# Replacements in a minibinder against a chemotaxis protein

The target is a methyl-accepting chemotaxis protein signaling domain protein from the Terrabacteria group; the sequence may be just one domain of it. The site is mostly helical and rich in acidic side chains, with hydrophobic ones among them.

Target sequence: MGSFREKNREGIKEMQENSRETTELGLEMTEQADEINAVLESIELQDEEDVQAISETGQSYQSSFDGAFSEQVESAGEEIEQQGEQIREATGSELENVRSGISKLEQAGGISEIGRDAAEAGQSKLEGSAGEYEGIISDAEGVVDETKQQIESLKSNLSGIFG

Starting binder, a 77-residue minibinder with three helices: MSKRRLSLEEQKAAIRLGGAQFLIDLFYDLADNSSNPERARRYRAAGDDLRAAVERASPEDIRQVVENFIRKLRAQR

Folding the sequences together gives this model.
């Protein structure tokens, strides 16, 4: 049972898991930014030295943020794009094989009306699956893109605060 | 030699700890740069309190530690 359907199902499951994990990391980073803002709002800053200390510490934090977290989200996005590409290619190749097989049988005059109806039903089912896979891939890519945008917005806000 | 991939829960814990460590460092930097000795003591005491609470906490409790710390800051005005 090493069919293309089993491979695609495993890839889709892994891709959806990566998408969900990416969203959870983005939410965690948002909560951290909210906590930092709450502390900054609660501190009575008295002079320019206090402001400068916040700026220097924030720049160190931003460097850690970029190195530890943004790279993981970018890597997850690349994995999802690769998995999506593999699923599209495998499904497209199987569709071509099915269509070519039906066409060859028709040319040879060797397909009965019952056999043709069964082959066309199988092709229609595979085309339906291809549409479902495309929707799932597009959704997963969209979630990763939204998380990347959230992270870039957080980086911009932190740069503005700690600047 | 190669970097081990962290689980989702380990990644979330690292984010929380990184934020808590940033806040600890912030208060020590405020203490070191303040020209007012009384403010410097208050900043350092806050940093010490947060560091001690973080060191005692399990990884899943770090967020509650930070929330409690914020509550204390707000109560002090």
């Amino acid at each position: 049972m090493g069919s293309f359907r089993e491979k695609n199902r495993e890839g889709i499951k892994e891709m959806q898991e990566n998408s969900r994990e990416t969203t959870e990391l983005g939410l965690e980073m948002t909560e951290q930014a909210d906590e930092i803002n709450a502390v900054l709002e609660s501190i009575e800053l008295q002079d320019e030295e206090d402001v400068q200390a916040i700026s220097e510490t924030g720049q160190s934090y931003q460097s850690s943020f970029d190195g530890a977290f943004s790279e993981q989200v970018e890597s997850a996005g690349e994995e999802i794009e690769q998995q999506g590409e593999q699923i599209r290619e495998a499904t497209g190749s199987e569709l071509e094989n099915v269509r070519s097989g039906i066409s060859k049988l028709e040319q040879a005059g060797g397909i009965s009306e019952i056999g043709r109806d069964a082959a066309e039903a199988g092709q229609s089912k595979l085309e339906g699956s291809a549409g479902e896979y495309e929707g799932i891939i597009s959704d997963a890519e969209g979630v990763v893109d939204e998380t990347k945008q959230q992270i870039e917005s957080l980086k911009s806000n932190l740069s503005g605060i700690f600047g | 030699m190669s970097k081990r991939r962290l689980s989702l829960e380990e990644q979330k814990a690292a984010i929380r700890l990184g934020g808590a460590q940033f806040l600890i460092d912030l208060f020590y930097d405020l203490a070191d740069n303040s020209s007012n000795p009384e403010r410097a003591r208050r900043y350092r005491a806050a940093g010490d309190d947060l560091r001690a609470a973080v060191e005692r906490a399990s990884p899943e409790d770090i967020r509650q530690v930070v929330e409690n710390f914020i509550r204390k800051l707000r109560a002090q005005r």

Nothing here has been assayed: all structures and effects on binding are model predictions. Each variant is built from and compared with the template, the best design so far. Replacements are always in the binder.

## Gly19Ser, Leu23Gln, Asp29Ser and Ile70Val

Replacing glycine 19 with serine, leucine 23 with glutamine, aspartate 29 with serine and isoleucine 70 with valine is predicted to impair binding severely. In helix 1, Ser19 gains a hydrogen bond to target Gln32, and Ser29 keeps the one to target Thr57. But Gln23 only grazes target Ile36 and Val39, where leucine packed, and the shorter Val70 in helix 3 loses steady contact. Uncovering this hydrophobic patch is the likely cost.

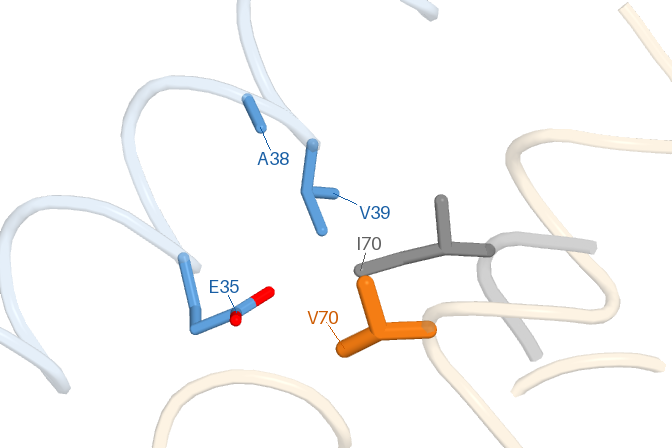
Isoleucine 70 to valine beside target Glu35, Ala38 and Val39, with the old side chain gray, the new one orange and target residues blue. Dashes in these pictures mark polar contacts in a single prediction; the discussion ignores those that don't recur across predictions.

## Arg16Glu and Leu73Phe

Changing arginine 16 to glutamate and leucine 73 to phenylalanine appears detrimental to predicted binding. Position 16 in helix 1 trades a salt bridge with target Glu28 for a close like charge, presumably repulsive. In helix 3, Phe73 keeps target Ser42 but loses Val39.

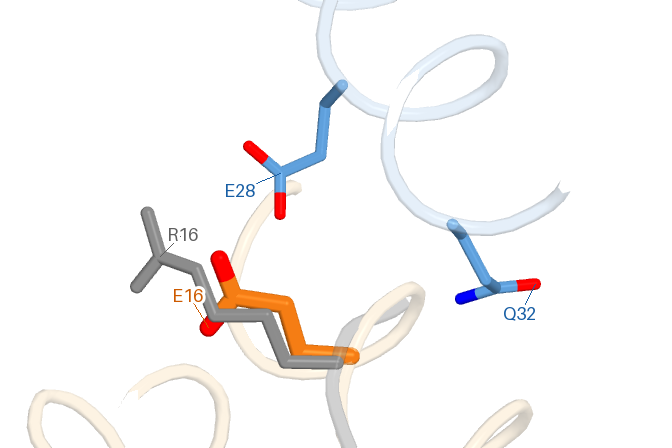
Arginine 16 to glutamate, with target Glu28 and Gln32.

## Lys12Met, Ile15Ala, Arg16Val and Asp29Glu

Predicted binding after changing lysine 12 to methionine, isoleucine 15 to alanine, arginine 16 to valine and aspartate 29 to glutamate: sharply reduced, tentatively. The model cannot place this variant reliably. In the template, Lys12 and Arg16 pair with target Glu24 and Glu28, while Ile15 packs against target Glu28, Met29, Gln32 and Phe69. Removing both charges and that bulk plausibly loosens this end of helix 1.

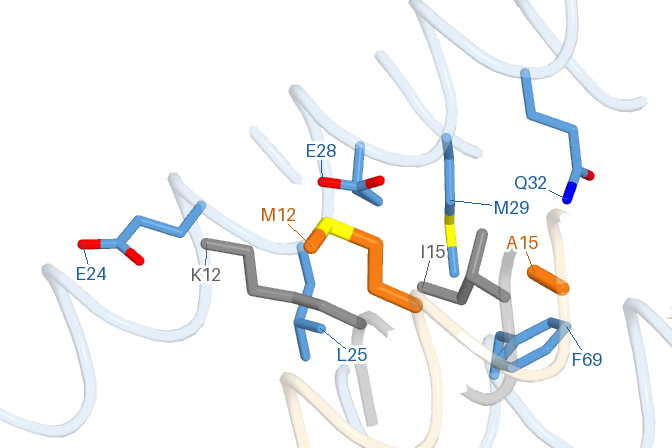
Isoleucine 15 to alanine and lysine 12 to methionine, overlaid on the template's pose near target Glu24, Glu28, Met29 and Phe69.

## Arg5Lys, Leu26Phe and Leu73Lys

Changing arginine 5 to lysine, leucine 26 to phenylalanine and leucine 73 to lysine is expected to impair binding. In helix 1, Phe26 gives up target Ile54 but reaches Leu40, Ile43 and Tyr61. That may not offset the losses: Lys5, in the opening loop, drops the salt bridge to target Glu79, and Lys73 leaves target Val39 and Ser42.

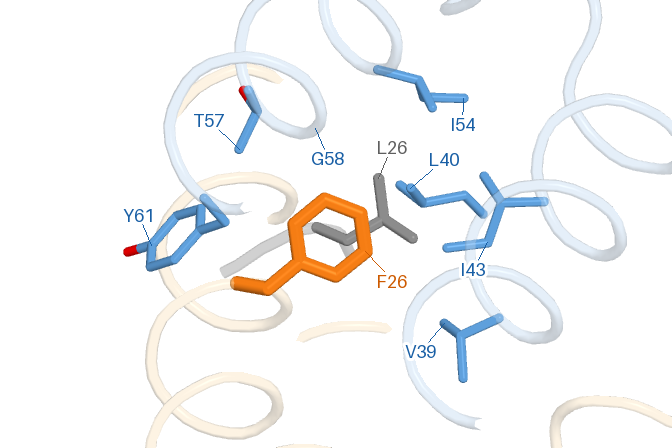
Leucine 26 to phenylalanine among target Leu40, Ile43, Ile54, Thr57 and Tyr61.

## Phe27Val, Arg63Thr and Ile70Tyr

Changing phenylalanine 27 to valine, arginine 63 to threonine and isoleucine 70 to tyrosine appears highly detrimental to predicted binding. Val27 in helix 1 seems too short to reach target Val39 and Ile43 as the ring did, and Thr63 in helix 3 forfeits the salt bridges to target Glu31 and Glu35. Tyr70 still packs on target Ala38 and Val39, so I suspect the other two more.

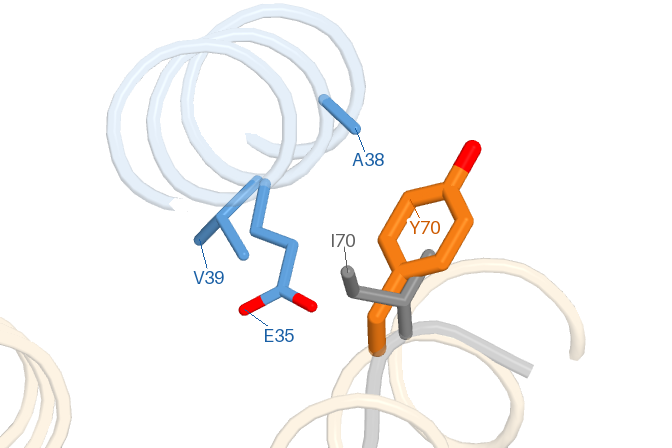
Isoleucine 70 to tyrosine, with target Glu35, Ala38 and Val39.

## Leu30Ile and Arg77Met

Predicted binding after changing leucine 30 to isoleucine and arginine 77 to methionine: unchanged, tentatively. Position 30 in helix 1 shifts from target Asp50 and Ile54 to Ile43, perhaps an even trade. The terminal residue 77 only brushes the target either way. The template stays.

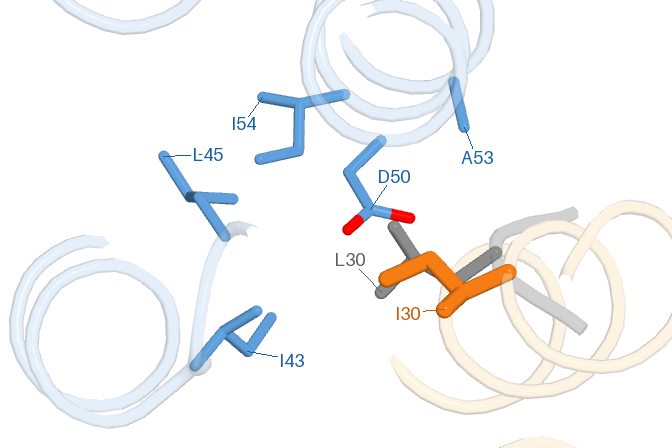
Leucine 30 to isoleucine, with target Ile43, Asp50 and Ile54.

## Lys12Glu, Ile15Lys and Phe22Leu

Changing lysine 12 to glutamate, isoleucine 15 to lysine and phenylalanine 22 to leucine is predicted to weaken binding greatly. No dependable pose emerges. Glu12 would face the acidic target Glu24, Lys15 would bring a charge near target Met29 and Phe69, and Leu22 lacks the ring that packed on target Ile36, Thr57, Tyr61 and Phe162. Any of these could contribute.

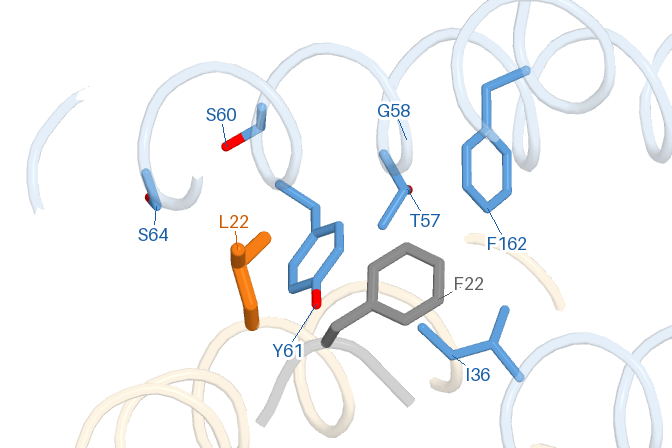
Phenylalanine 22 to leucine, overlaid on the template's pose near target Ile36, Thr57, Tyr61 and Phe162.

## Gln11His and Asp25Glu

Changing glutamine 11 to histidine and aspartate 25 to glutamate, both in helix 1, appears inconsequential for predicted binding. His11 rests on target Leu25 as glutamine did, and the binder's Glu25 merely comes within grazing distance of target Thr57. Neither is carried forward.

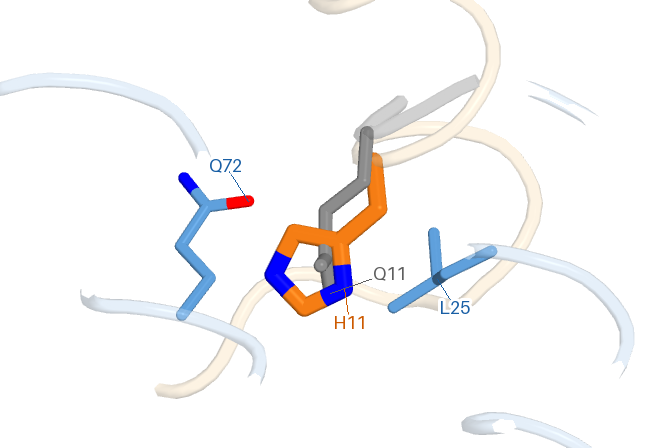
Glutamine 11 to histidine, with target Leu25 and Gln72.

## Lys12Arg, Asp29Leu and Arg77Tyr

Predicted binding after changing lysine 12 to arginine, aspartate 29 to leucine and arginine 77 to tyrosine: reduced, tentatively. Arg12 keeps the salt bridge to target Glu24 but stops packing on Glu28. Leu29 exchanges the hydrogen bond to target Thr57 for packing on Ile54 and Tyr61, and Tyr77 settles against target Gln46. With gains and losses so mixed, the contacts offer no clear explanation.

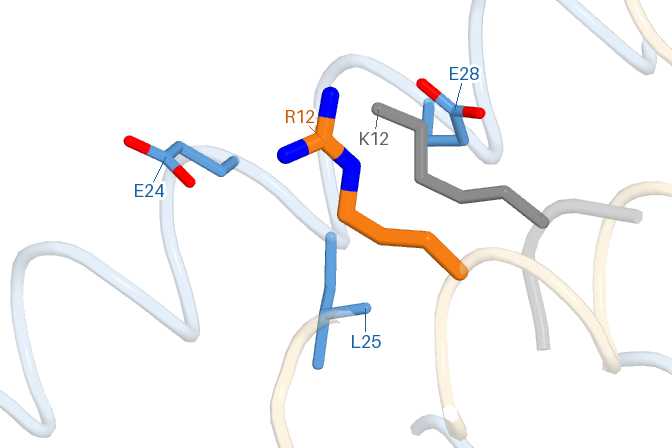
Lysine 12 to arginine, with target Glu24, Leu25 and Glu28.

## Lys3Phe and Phe27Arg

Changing lysine 3 to phenylalanine and phenylalanine 27 to arginine is expected to impair binding severely. The model is unsure where this variant sits. Lys3, in the opening loop, had no stable contact to lose, so the likelier cause is the charge put where Phe27 covered target Val39 and Ile43.

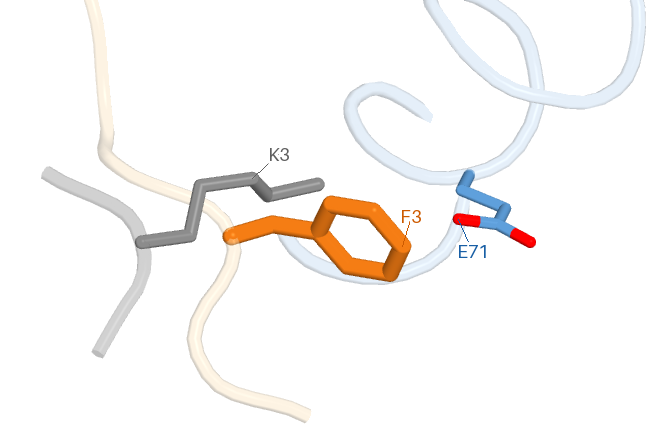
Lysine 3 to phenylalanine, overlaid on the template's pose near target Glu71.

## Gln11Leu and Arg16His

Changing glutamine 11 to leucine and arginine 16 to histidine appears detrimental to predicted binding. Leu11 keeps target Leu25 and adds Gln72, but the mostly neutral His16 offers target Glu28 a hydrogen bond in place of a salt bridge. Together with the Glu16 and Val16 variants, this suggests that position 16 benefits from a positive charge.

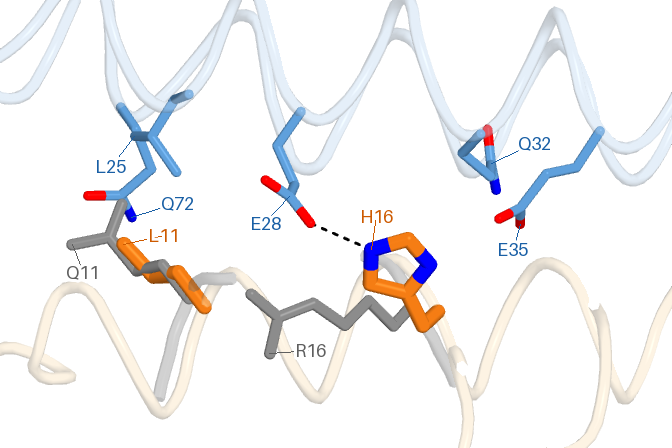
Arginine 16 to histidine and glutamine 11 to leucine, with target Leu25, Glu28 and Gln72.

## Leu8Phe, Lys12Arg and Ile15Asn

Predicted binding after changing leucine 8 to phenylalanine, lysine 12 to arginine and isoleucine 15 to asparagine: improved, tentatively. Early in helix 1, Phe8 covers target Glu21, Glu24 and Leu25 as leucine did, and Arg12 moves the salt bridge from target Glu24 to Glu28. Asn15 packs less widely but keeps target Phe69 and the backbone hydrogen bond to Gln32, while adding a hydrogen bond to Gln72. A small amide may suit this partly polar spot, though its effect is not isolated. All three enter the template.

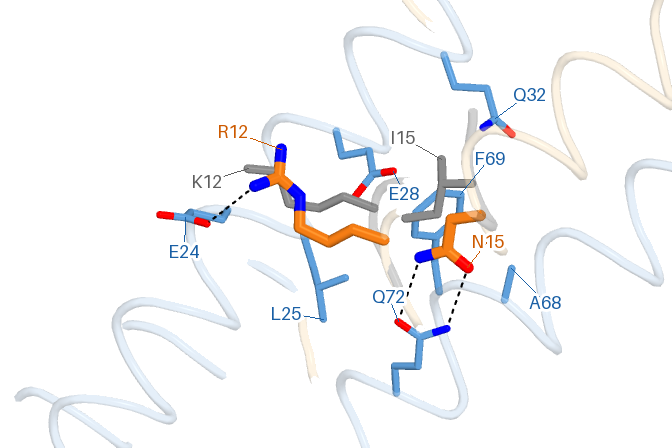
Isoleucine 15 to asparagine and lysine 12 to arginine, with target Glu24, Glu28, Gln32, Phe69 and Gln72.

## Gln11Val, Phe22Gln, Tyr43Leu and Arg63Tyr

Changing glutamine 11 to valine, phenylalanine 22 to glutamine, tyrosine 43 to leucine and arginine 63 to tyrosine is predicted to weaken binding greatly. The complex has no trustworthy pose. Gln11 was marginal in this template, but the other replacements remove the ring against target Tyr61, helix 2's hydrogen bond to target Asp50 and the salt bridge to target Glu31. The damage may well be shared.

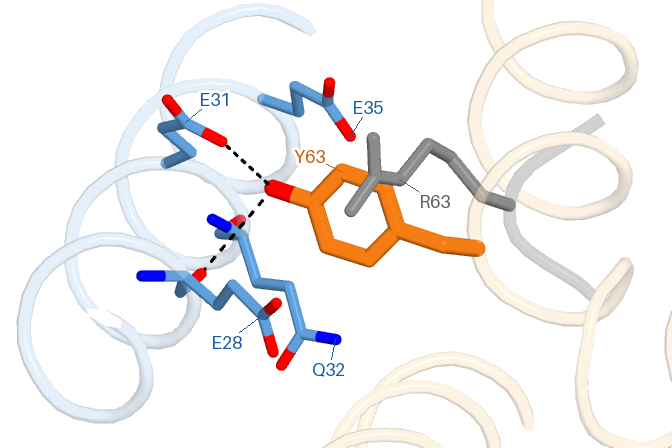
Arginine 63 to tyrosine, with target Glu28, Glu31, Gln32 and Glu35.

## Gly19Ser, Leu23Pro, Glu67Asp and Arg74Phe

Changing glycine 19 to serine, leucine 23 to proline, glutamate 67 to aspartate and arginine 74 to phenylalanine appears highly detrimental to predicted binding. Again the placement is unreliable. Proline is the natural suspect, since it would disrupt helix 1 where Leu23 packed on target Val39. Gly19 and Arg74 made only glancing contacts, and Asp67 retains a negative charge where glutamate sat near target Glu31 and Glu35.

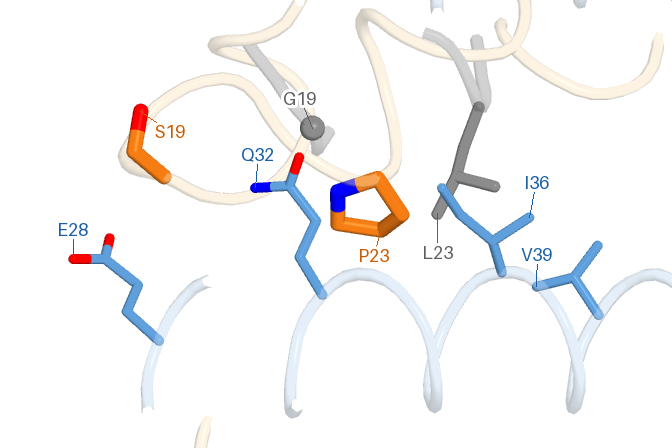
Leucine 23 to proline and glycine 19 to serine, overlaid on the template's pose near target Gln32, Ile36 and Val39.

## Ser35Thr and Arg39Lys

Predicted binding after changing serine 35 to threonine and arginine 39 to lysine: improved, tentatively. In the loop after helix 1, serine hardly reached target Glu49, whereas Thr35 packs against it and hydrogen-bonds through both backbone and side chain. Lys39 in helix 2 keeps the salt bridges to target Asp47 and Asp50 and adds Glu49. The pair seems to engage this acidic cluster more fully, and both join the template.

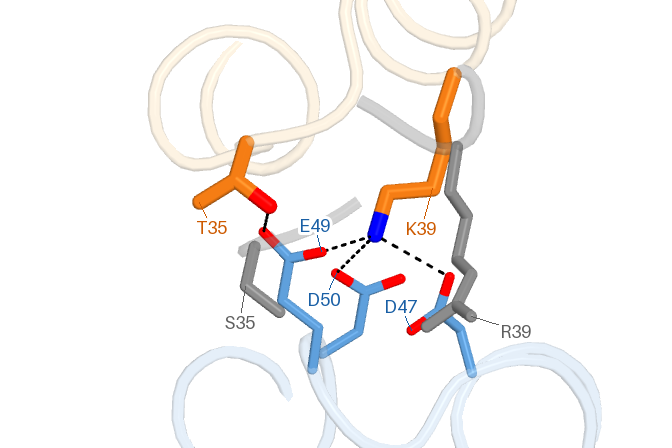
Arginine 39 to lysine and serine 35 to threonine, with target Asp47, Glu49 and Asp50.

## Asn33Arg, Asn36Asp, Glu67Arg and Ile70Phe

Changing asparagine 33 to arginine, asparagine 36 to aspartate, glutamate 67 to arginine and isoleucine 70 to phenylalanine is predicted to improve binding. Asn33 in helix 1 scarcely met the target, but Arg33 packs on target Ala53 and pairs with Glu56. In helix 3, Arg67 turns a like-charge encounter with target Glu35 into a salt bridge, and Phe70 leaves Glu35 but keeps Val39. Loop position 36 still makes no steady contact. Better charge matching is the likely gain, and all four are kept.

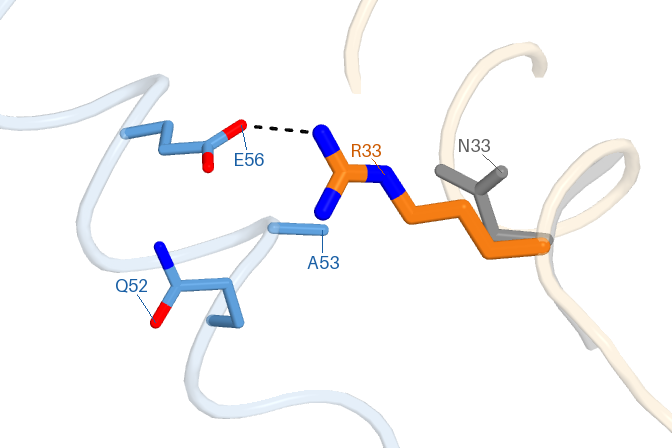
Asparagine 33 to arginine, with target Gln52, Ala53 and Glu56.

## The final design

This last template is the best overall, with a confidently modelled interface and predicted binding far better than the starting design's.

Final sequence: MSKRRLSFEEQRAANRLGGAQFLIDLFYDLADRSTDPEKARRYRAAGDDLRAAVERASPEDIRQVVRNFFRKLRAQR

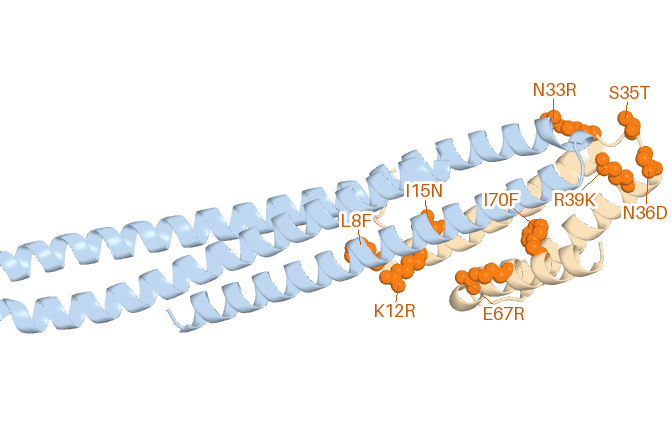
The whole final complex, target pale blue and binder pale orange, with side chains that differ from the start as orange spheres.

## What this target wants

The predictions favor positive side chains facing the target's acids: binder Arg5 at Glu79, Arg12 and Arg16 around Glu24 and Glu28, Arg63 and Arg67 around Glu31 and Glu35, Arg33 at Glu56, and Lys39 at Asp47, Glu49 and Asp50.

They also favor substantial hydrophobic side chains: binder Phe8 on target Leu25, Phe22 on Tyr61, Leu26 on Ile54, and Leu23 and Phe70 around Val39. Binder Phe27 seems worth keeping, although it is not among the final contacts. Neutral hydrogen bonders complete the interface, with binder Asn15, Thr35 and Tyr43 meeting target Gln72, Glu49 and Asp50, respectively.

The predictions disfavor acidic side chains at binder positions 12 and 16, smaller or polar ones at 22, 23 and 27, and proline within helix 1. Every variant combines replacements, so each of these single-position preferences remains an inference.